# Substitutions in a minibinder against a Eubacteriales dehydrogenase

The target is a dehydrogenase from Eubacteriales.

Target sequence: MLIVFQLSSKEDSVMELSIQDLKAQINFYNFFSTFFREKPSTEWLKSALEIVGSWGDTSSPIHQQIQENVQKSGLDQYLNSLTQEYERLFFAPGHVPVNLYESVYCGSGLLMQETTVNVRQHYLRAGLVVKSLYSIPDDHVATELEFMQFLLQKLLELVQQDGAEKDIKEMMIYQSEFISEHLQQWIPTLAETMRANSTEPFFQLISIGLESLVEE

Starting binder sequence: MTRAQRRFADEFLEGGRARARELLRRARSTEDPEEARELYRRVRALYRFGEEYFSFPLLDPEEITEEELRA

Backbone model:
């Protein structure tokens, strides 16, 4: 089922809100939340790496470097090196090169975050359909991405149940505000920090994809 | 999805489709049953990965049978 909403002004464009697109967005956030929540399984990394390594004749230098690394070391050895680099970057004992918490990258704004969420909670309370949204997310990147998945899942449910247009628009605004007030404030810097602290092309590619979540 | 998200996902999906097709072709053509089992296992892993993270099967229904996916 397709639902069409006009965003911004009525003269600009009509944005289609499709069930297929919402499911794809939920899964895209799930890909990155899974990557960052904890060390990925070897099977997960193997599948992701095989997909990236099959980008064949692309002109992407990053993609070509990944293919060269797999060819030079063999898949099993390269998977081991990815696991070791993951642990070095994100889980090293003591000081980690790449911290995964918003508070490390943002020196202010936590009080503003709670205030904004509380204000939006009043707007959404009328529907009661979003009551479970009020748990305050941990500032770990995976938790913030999982919160986006939660909001998108609620939006998907509203669309599938032919929910009121007002409730759908309010949920879309809430998502946009979370992106602008949380994810956009630090995800680009996190992505840059990953690129600055690792020459491994697979993690550089992940950082580009992660940054795309807040582009536009 | 944003335009940037869609482009990233499209490149990732196209690579996954190409890899799945190559593995499936090899799985069907090999005379070594052990190699065939491993290649089918890899095809199924990629198929599930793509379906879970990109909401699309990497192979069209006409490209692979239910028996091949189930085993």
């Amino acid at each position: 089922m397709l639902i069409v909403f006009q965003l911004s002004s009525k003269e600009d464009s009509v944005m289609e809100l499709s069930i297929q697109d919402l499911k794809a967005q939920i899964n895209f956030y799930n890909f990155f939340s899974t990557f960052f929540r904890e060390k990925p399984s070897t099977e997960w990394l193997k599948s992701a790496l095989e997909i990236v390594g099959s980008w064949g004749d692309t002109s992407s230098p990053i993609h070509q470097q990944i293919q060269e690394n797999v060819q030079k070391s063999g898949l099993d050895q390269y998977l081991n090196s990815l696991t070791q680099e993951y642990e070095r970057l994100f889980f090293a004992p003591g000081h980690v090169p790449v911290n995964l918490y918003e508070s490390v990258y943002c020196g202010s704004g936590l009080l503003m975050q709670e205030t904004t969420v509380n204000v939006r909670q009043h707007y959404l309370r009328a529907g009661l359909v979003v009551k479970s949204l009020y748990s305050i997310p941990d500032d770990h990147v995976a938790t913030e991405l999982e919160f986006m998945q939660f909001l998108l899942q609620k939006l998907l449910e509203l669309v599938q149940q032919d929910g009121a247009e007002k409730d759908i628009k309010e949920m879309m605004i809430y998502q946009s505000e979370f992106i602008s007030e949380h994810l956009q404030q630090w995800i680009p810097t996190l992505a840059e920090t990953m690129r600055a602290n690792s020459t491994e092309p697979f993690f550089q590619l992940i950082s580009i994809g992660l940054e795309s979540l807040v582009e536009e | 999805m944003t335009r940037a998200q869609r482009r990233f996902a499209d490149e990732f999906l196209e690579g996954g489709r190409a890899r799945a097709r190559e593995l499936l072709r090899r799985a069907r053509s090999t005379e070594d049953p052990e190699e065939a089992r491993e290649l089918y296992r890899r095809v199924r892993a990629l198929y599930r990965f793509g379906e879970e993270y990109f909401s699309f099967p990497l192979l069209d229904p006409e490209e692979i049978t239910e028996e091949e996916l189930r085993a």

All structures and binding changes described here are predictions from a computational model rather than experimental observations.

## L23→K

The starting design is our first reference. Its L23, on helix 1, just grazes the target's E50. With lysine there, predicted binding is weaker.

The model cannot place this mutant reliably, so the cause is unclear. A positive charge near a glutamate is evidently no guarantee of a gain.

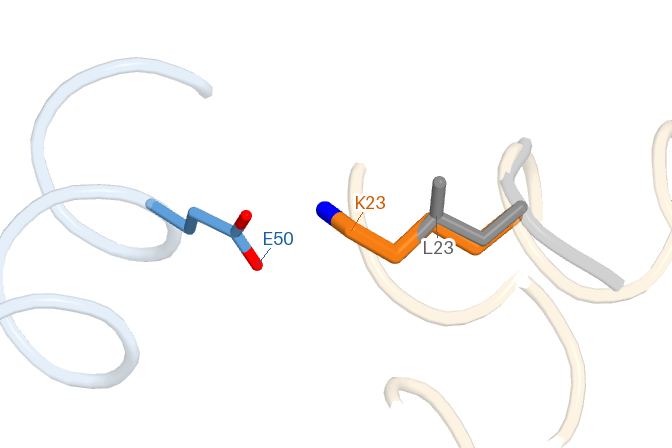
L23→K overlaid on the reference pose near target E50, with the old side chain gray, the new one orange and target residues blue. These views use one predicted model apiece and draw its polar contacts as dashes; only those that persist from model to model count as bonds in the text.

## R42→E

On the binder's helix 2, R42 forms a salt bridge with target E50 while lying near the like charge of target K46. Reversing its charge makes the design far less likely to bind, by the model.

No dependable bound structure emerges. Glutamate could in principle attract K46, but losing the bridge and repelling E50 probably outweigh that.

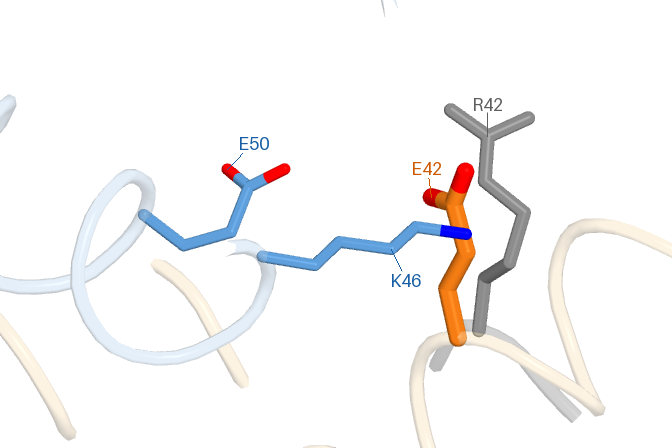
R42→E beside the target's K46 and E50.

## G15→Q

G15, in the binder's helix 1, makes only faint contact with target I51, S54 and W55. Predicted affinity decreases when it becomes glutamine.

The mutant's placement is uncertain. Glycine lets a helix approach another surface closely, so a longer side chain may simply lack room.

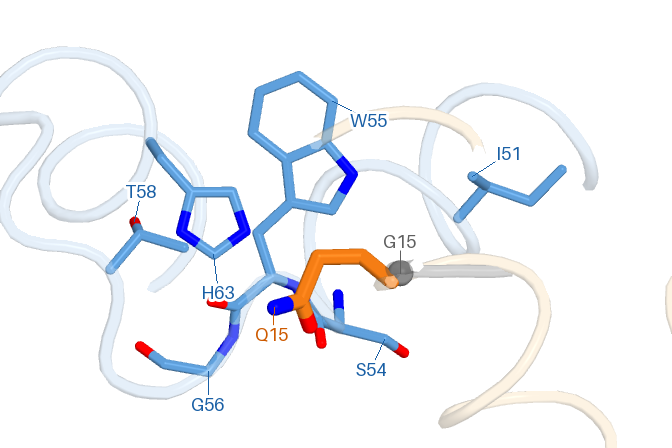
G15→Q overlaid on the reference pose, near target residues including I51, S54 and W55.

## L46→Y

The binder's L46, on helix 2, rests against target S47 and I51. The tyrosine mutant is expected to be a much weaker binder.

The model finds no convincing way to dock it. A plausible reading is that the long, rigid aromatic side chain is too bulky for a space that accommodates leucine.

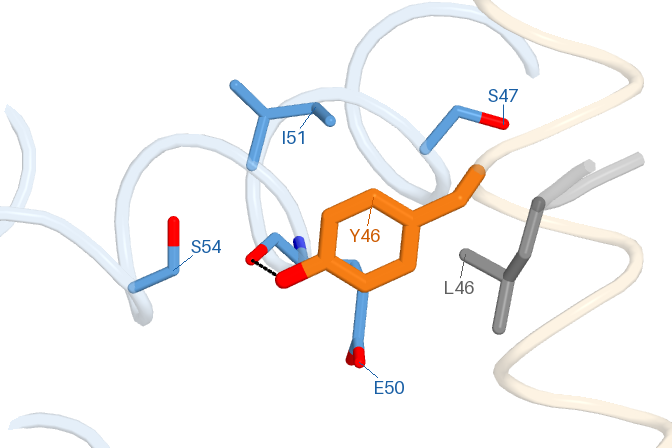
L46→Y among the target's S47, E50, I51 and S54.

## R42→P

This substitution puts proline in place of the binder's R42, the helix 2 partner of target E50. Predicted binding is far weaker.

There is no trustworthy complex to inspect. Both proline and glutamate give up the salt bridge, which suggests a shared cause. Proline may also distort the helix, since it lacks the backbone hydrogen needed for helical hydrogen bonding.

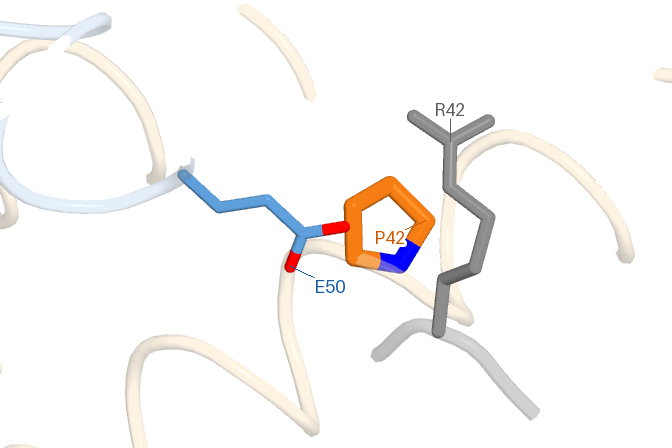
R42→P next to the target's E50.

## E14→K

The binder's E14 sits on helix 1 and has no consistent contact with the target. When it becomes lysine, predicted affinity increases sharply, and this mutant becomes the reference.

K14 forms a hydrogen bond to S59 in a target loop. Elsewhere, binder F8, F12 and L46 gain contacts with target I208, L205 and E50, respectively, while binder Q5 stops leaning on target L213. The gain could come from the new bond, the added packing, or the removal of a negative charge near the target's acidic D57.

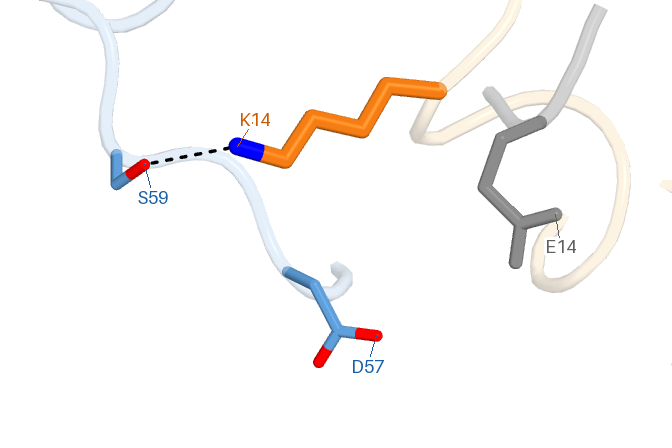
E14→K with the target's D57 and S59.

## L13→F

Next door on helix 1, binder L13 only brushes target I51. Phenylalanine here leaves the design less likely to bind than the new reference, by the model.

The ring does reach target F31 and I51, but its neighbors rearrange. Binder F54 trades target F28 for I51, binder F12 loses target A48, and binder Y53 loses its backbone hydrogen bond with target F28. The extra ring seems to crowd aromatic residues that are already well placed.

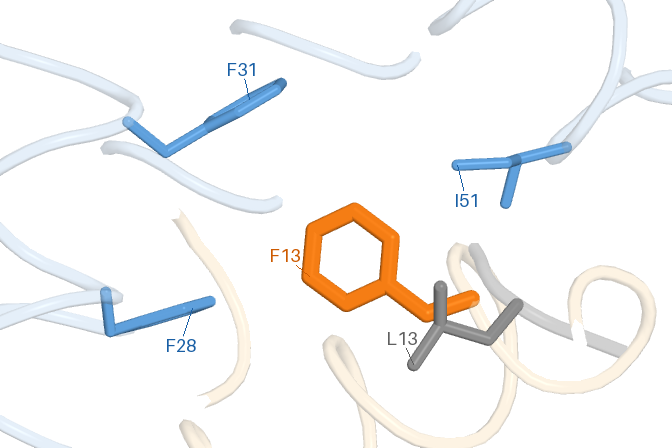
L13→F alongside the target's F28, F31 and I51.

## S55→V

In the loop after helix 2, binder S55 touches target A24 and hydrogen-bonds to target N27. Valine is substituted, and predicted binding is weaker.

V55 keeps A24 and adds target F28, but it has no hydroxyl to offer N27. New backbone hydrogen bonds form nearby, while binder F8 and F12 lose target F32 and F31, respectively. A small polar residue probably seats this loop better than a branched hydrophobic one.

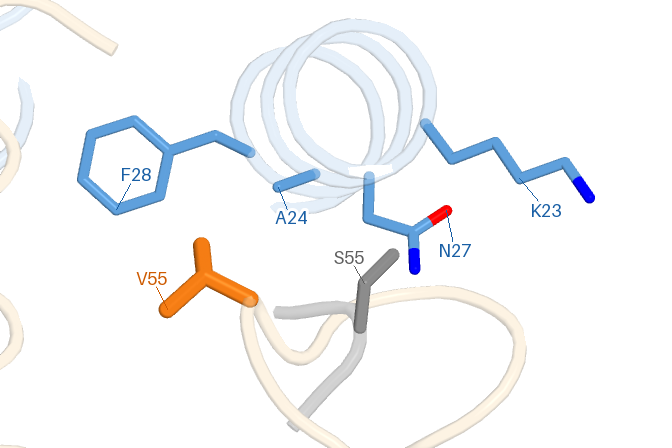
S55→V with the target's K23, A24, N27 and F28.

## F54→Y

At the end of helix 2, binder F54 lies against the rings of target F28 and F31. Tyrosine adds a single hydroxyl, and predicted affinity decreases steeply.

Y54 loses both ring contacts and instead makes a backbone hydrogen bond to target N27. Binder F8 and F12 also lose target I208 and L205. The likely problem is the cost of burying a polar group in a hydrophobic cluster.

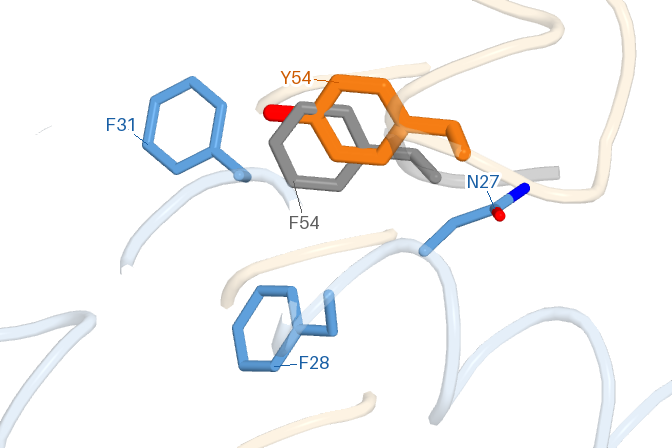
F54→Y near the target's N27, F28 and F31.

## L46→I

In the reference, binder L46 on helix 2 contacts target S47, E50 and I51. With its isomer isoleucine, the design is expected to be a stronger binder. It becomes the reference, carrying both E14→K and L46→I.

I46 touches the same residues, so the contacts alone don't explain the gain. Isoleucine branches closer to the backbone and may fit this surface more snugly, without tyrosine's bulk.

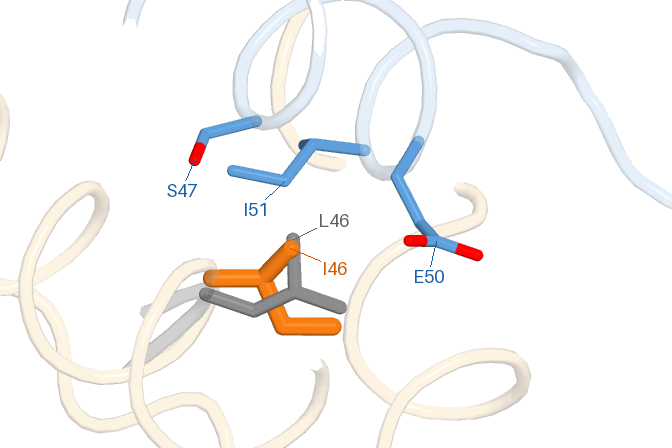
L46→I against the target's S47, E50 and I51.

## K14→S

The binder's K14, on helix 1, now only skims target D57 and S59. Replacing it with serine leaves predicted binding about the same, and the reference keeps lysine.

S14 makes just a glancing contact with target W55. Since a small neutral residue does about as well as lysine, the earlier gain probably owes more to removing glutamate than to anything specific that lysine provides.

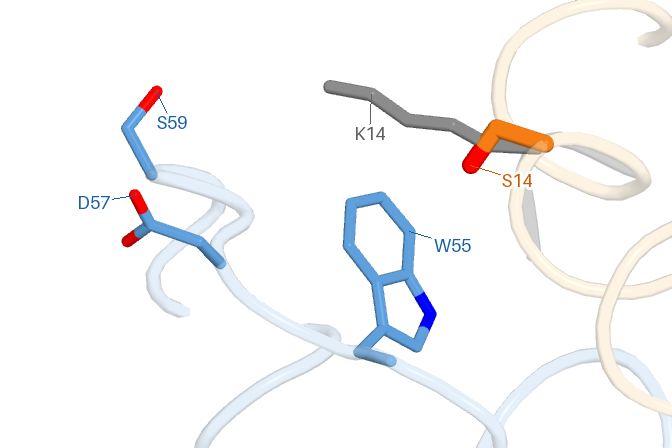
K14→S with the target's W55, D57 and S59.

## R3→Y

R3, at the start of the binder's helix 1, has no lasting contact with the target. The tyrosine mutant is about as likely to bind as the reference, by the model, and is not carried forward.

Y3 finds no steady partner either, and binder T2 loses its hydrogen bond to the backbone of target E215. The side chain at position 3 appears to contribute little to the interface.

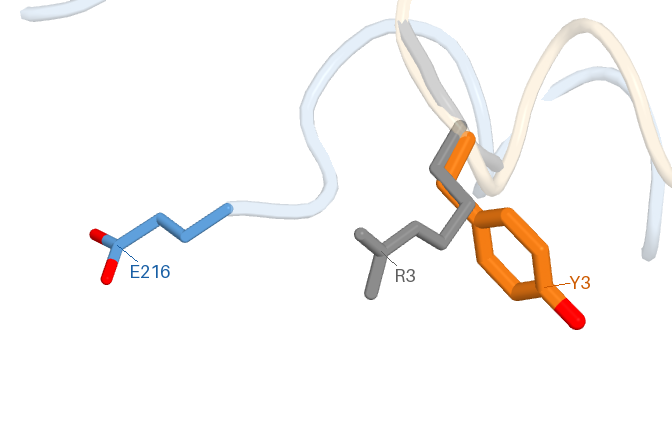
R3→Y shown with the target's E216.

## F49→L

Binder F49 extends from helix 2 into a largely hydrophobic patch formed by target F31, W44, S47, A48 and I51. With leucine in its place, predicted binding is much weaker.

The model settles on no reliable arrangement for the complex. Leucine is hydrophobic too, but it presumably cannot span this patch as a broad, flat ring does.

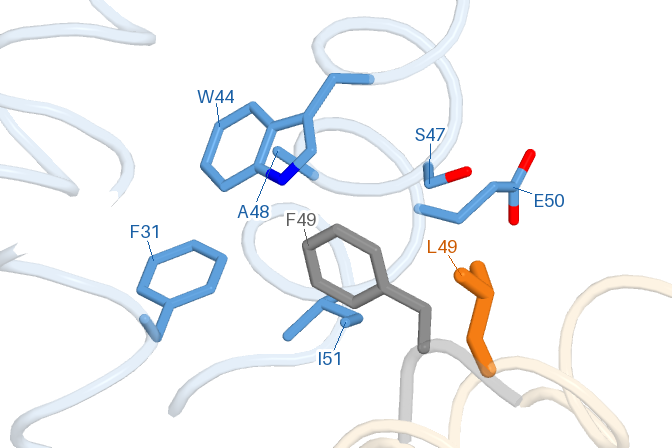
L replacing F at binder position 49 (F49→L), among the target's F31, W44, S47, A48, E50 and I51.

## F49→Y

Here the same binder F49, which touches target W44 and the patch around it, becomes tyrosine. Predicted affinity decreases greatly.

Y49 retains target F31, S47, A48 and I51 but loses W44. Binder M1 and E11 lose backbone hydrogen bonds to target D21 and H63, and binder F12 loses target A48. Taken with the leucine result, this suggests that the site needs a ring of phenylalanine's size with no polar tip.

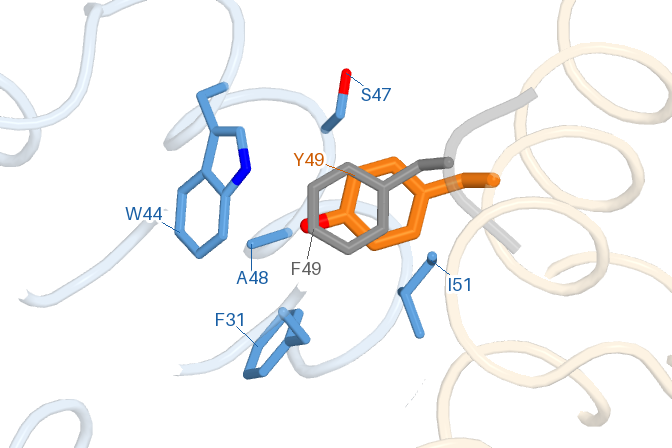
F49→Y surrounded by the target's F31, W44, S47, A48 and I51.

## Y53→R

On helix 2, binder Y53 nestles against target N30, F31 and W44. It also hydrogen-bonds to W44 and shares a backbone hydrogen bond with target F28. The arginine mutant is far less likely to bind, by the model.

Its bound position cannot be assigned with confidence. Arginine can form hydrogen bonds, but a flexible, charged chain is probably a poor stand-in for a ring among aromatic neighbors.

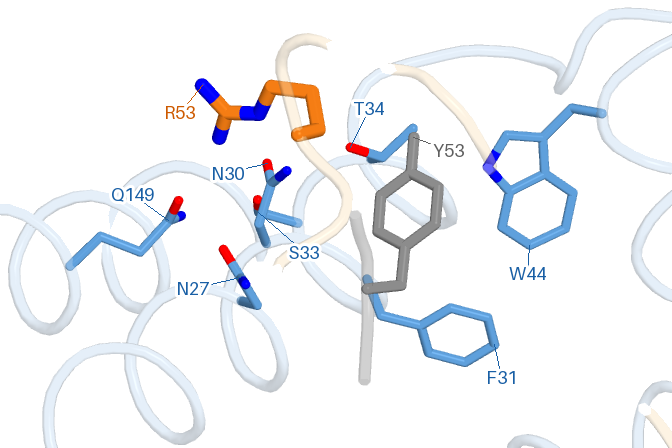
Y53→R overlaid on the reference pose, near target residues including N30, F31 and W44.

## R19→E

Binder R19, on helix 1, lies along target E50 and W55 and forms a salt bridge with E50. Once it is changed to glutamate, the design is expected to be a far weaker binder.

E19 gains a hydrogen bond to W55 but sets its negative charge beside E50. Turning attraction into repulsion is the likely cause, echoing the charge reversal at binder position 42.

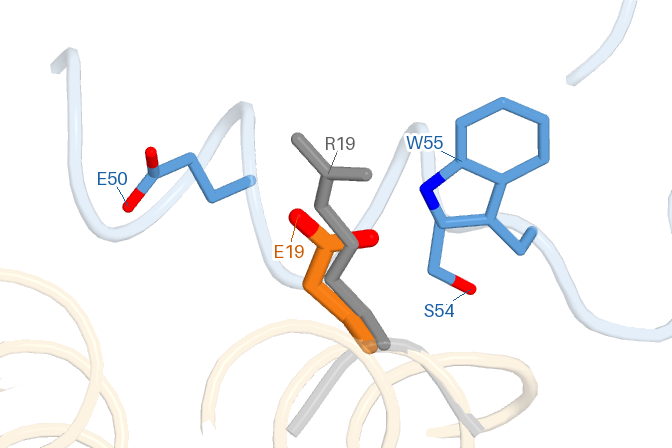
R19→E beside the target's E50, S54 and W55.

## Q5→N

Early in helix 1, binder Q5 sits against target F28 and S212. Asparagine keeps the amide on a side chain one carbon shorter. Predicted binding is much weaker.

N5 still touches F28 and now hydrogen-bonds to S212. However, binder T2 and E51 lose hydrogen bonds to target E215 and N27, and binder F12 loses target A48. The shorter reach may shift how the binder sits, though these contacts only partly explain so large a drop.

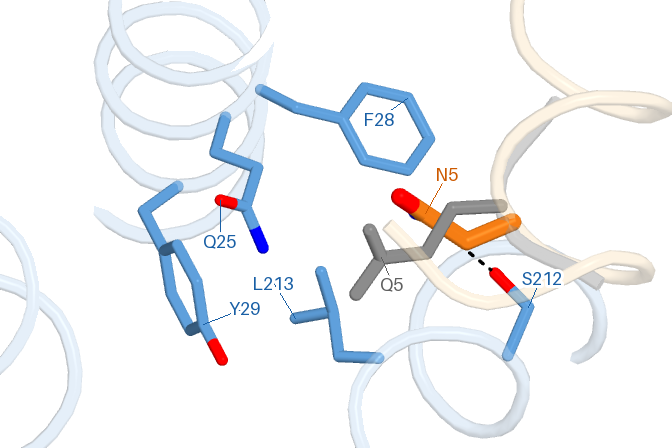
Q5→N with the target's Q25, F28, Y29, S212 and L213.

## The design with E14→K and L46→I

The best design overall carries E14→K and L46→I. Its modelled interface is a confident one, and it is expected to be a much stronger binder than the starting design.

Final binder sequence: MTRAQRRFADEFLKGGRARARELLRRARSTEDPEEARELYRRVRAIYRFGEEYFSFPLLDPEEITEEELRA

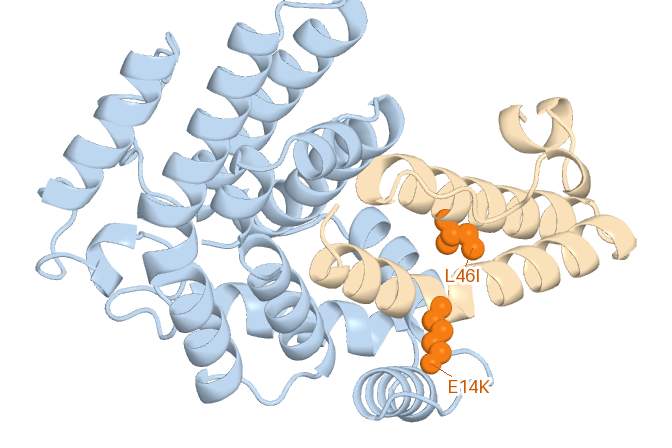
The whole final complex, with the target pale blue, the binder pale orange, and the side chains from E14→K and L46→I as orange spheres.

## What this target wants from a binder

The predictions favor a closely fitted aromatic core over the target's F28, F31, W44 and I51. On the binder, that means phenylalanine at 49 and 54 and tyrosine at 53, with isoleucine preferred at 46. Binder F8 and F12 extend this core toward target L205 and I208, although neither is tested by substitution.

Around the core, the model favors arginines at binder positions 19 and 42, both paired with target E50. Binder position 14, near the target's D57, does well with lysine or serine and worse with glutamate. Glutamine at 5, glycine at 15, leucine at 23 and serine at 55 each beat the one alternative tried, while position 3 accepts arginine or tyrosine.

The predictions argue against negative charge near target E50 or D57, proline at binder position 42, and extra bulk at 13, 15 or 46. They also disfavor adding a hydroxyl to binder F49 or F54 and removing the ring at 49 or 53. Several mutants gain a contact yet lose predicted affinity, so a new interaction is best judged together with those it displaces.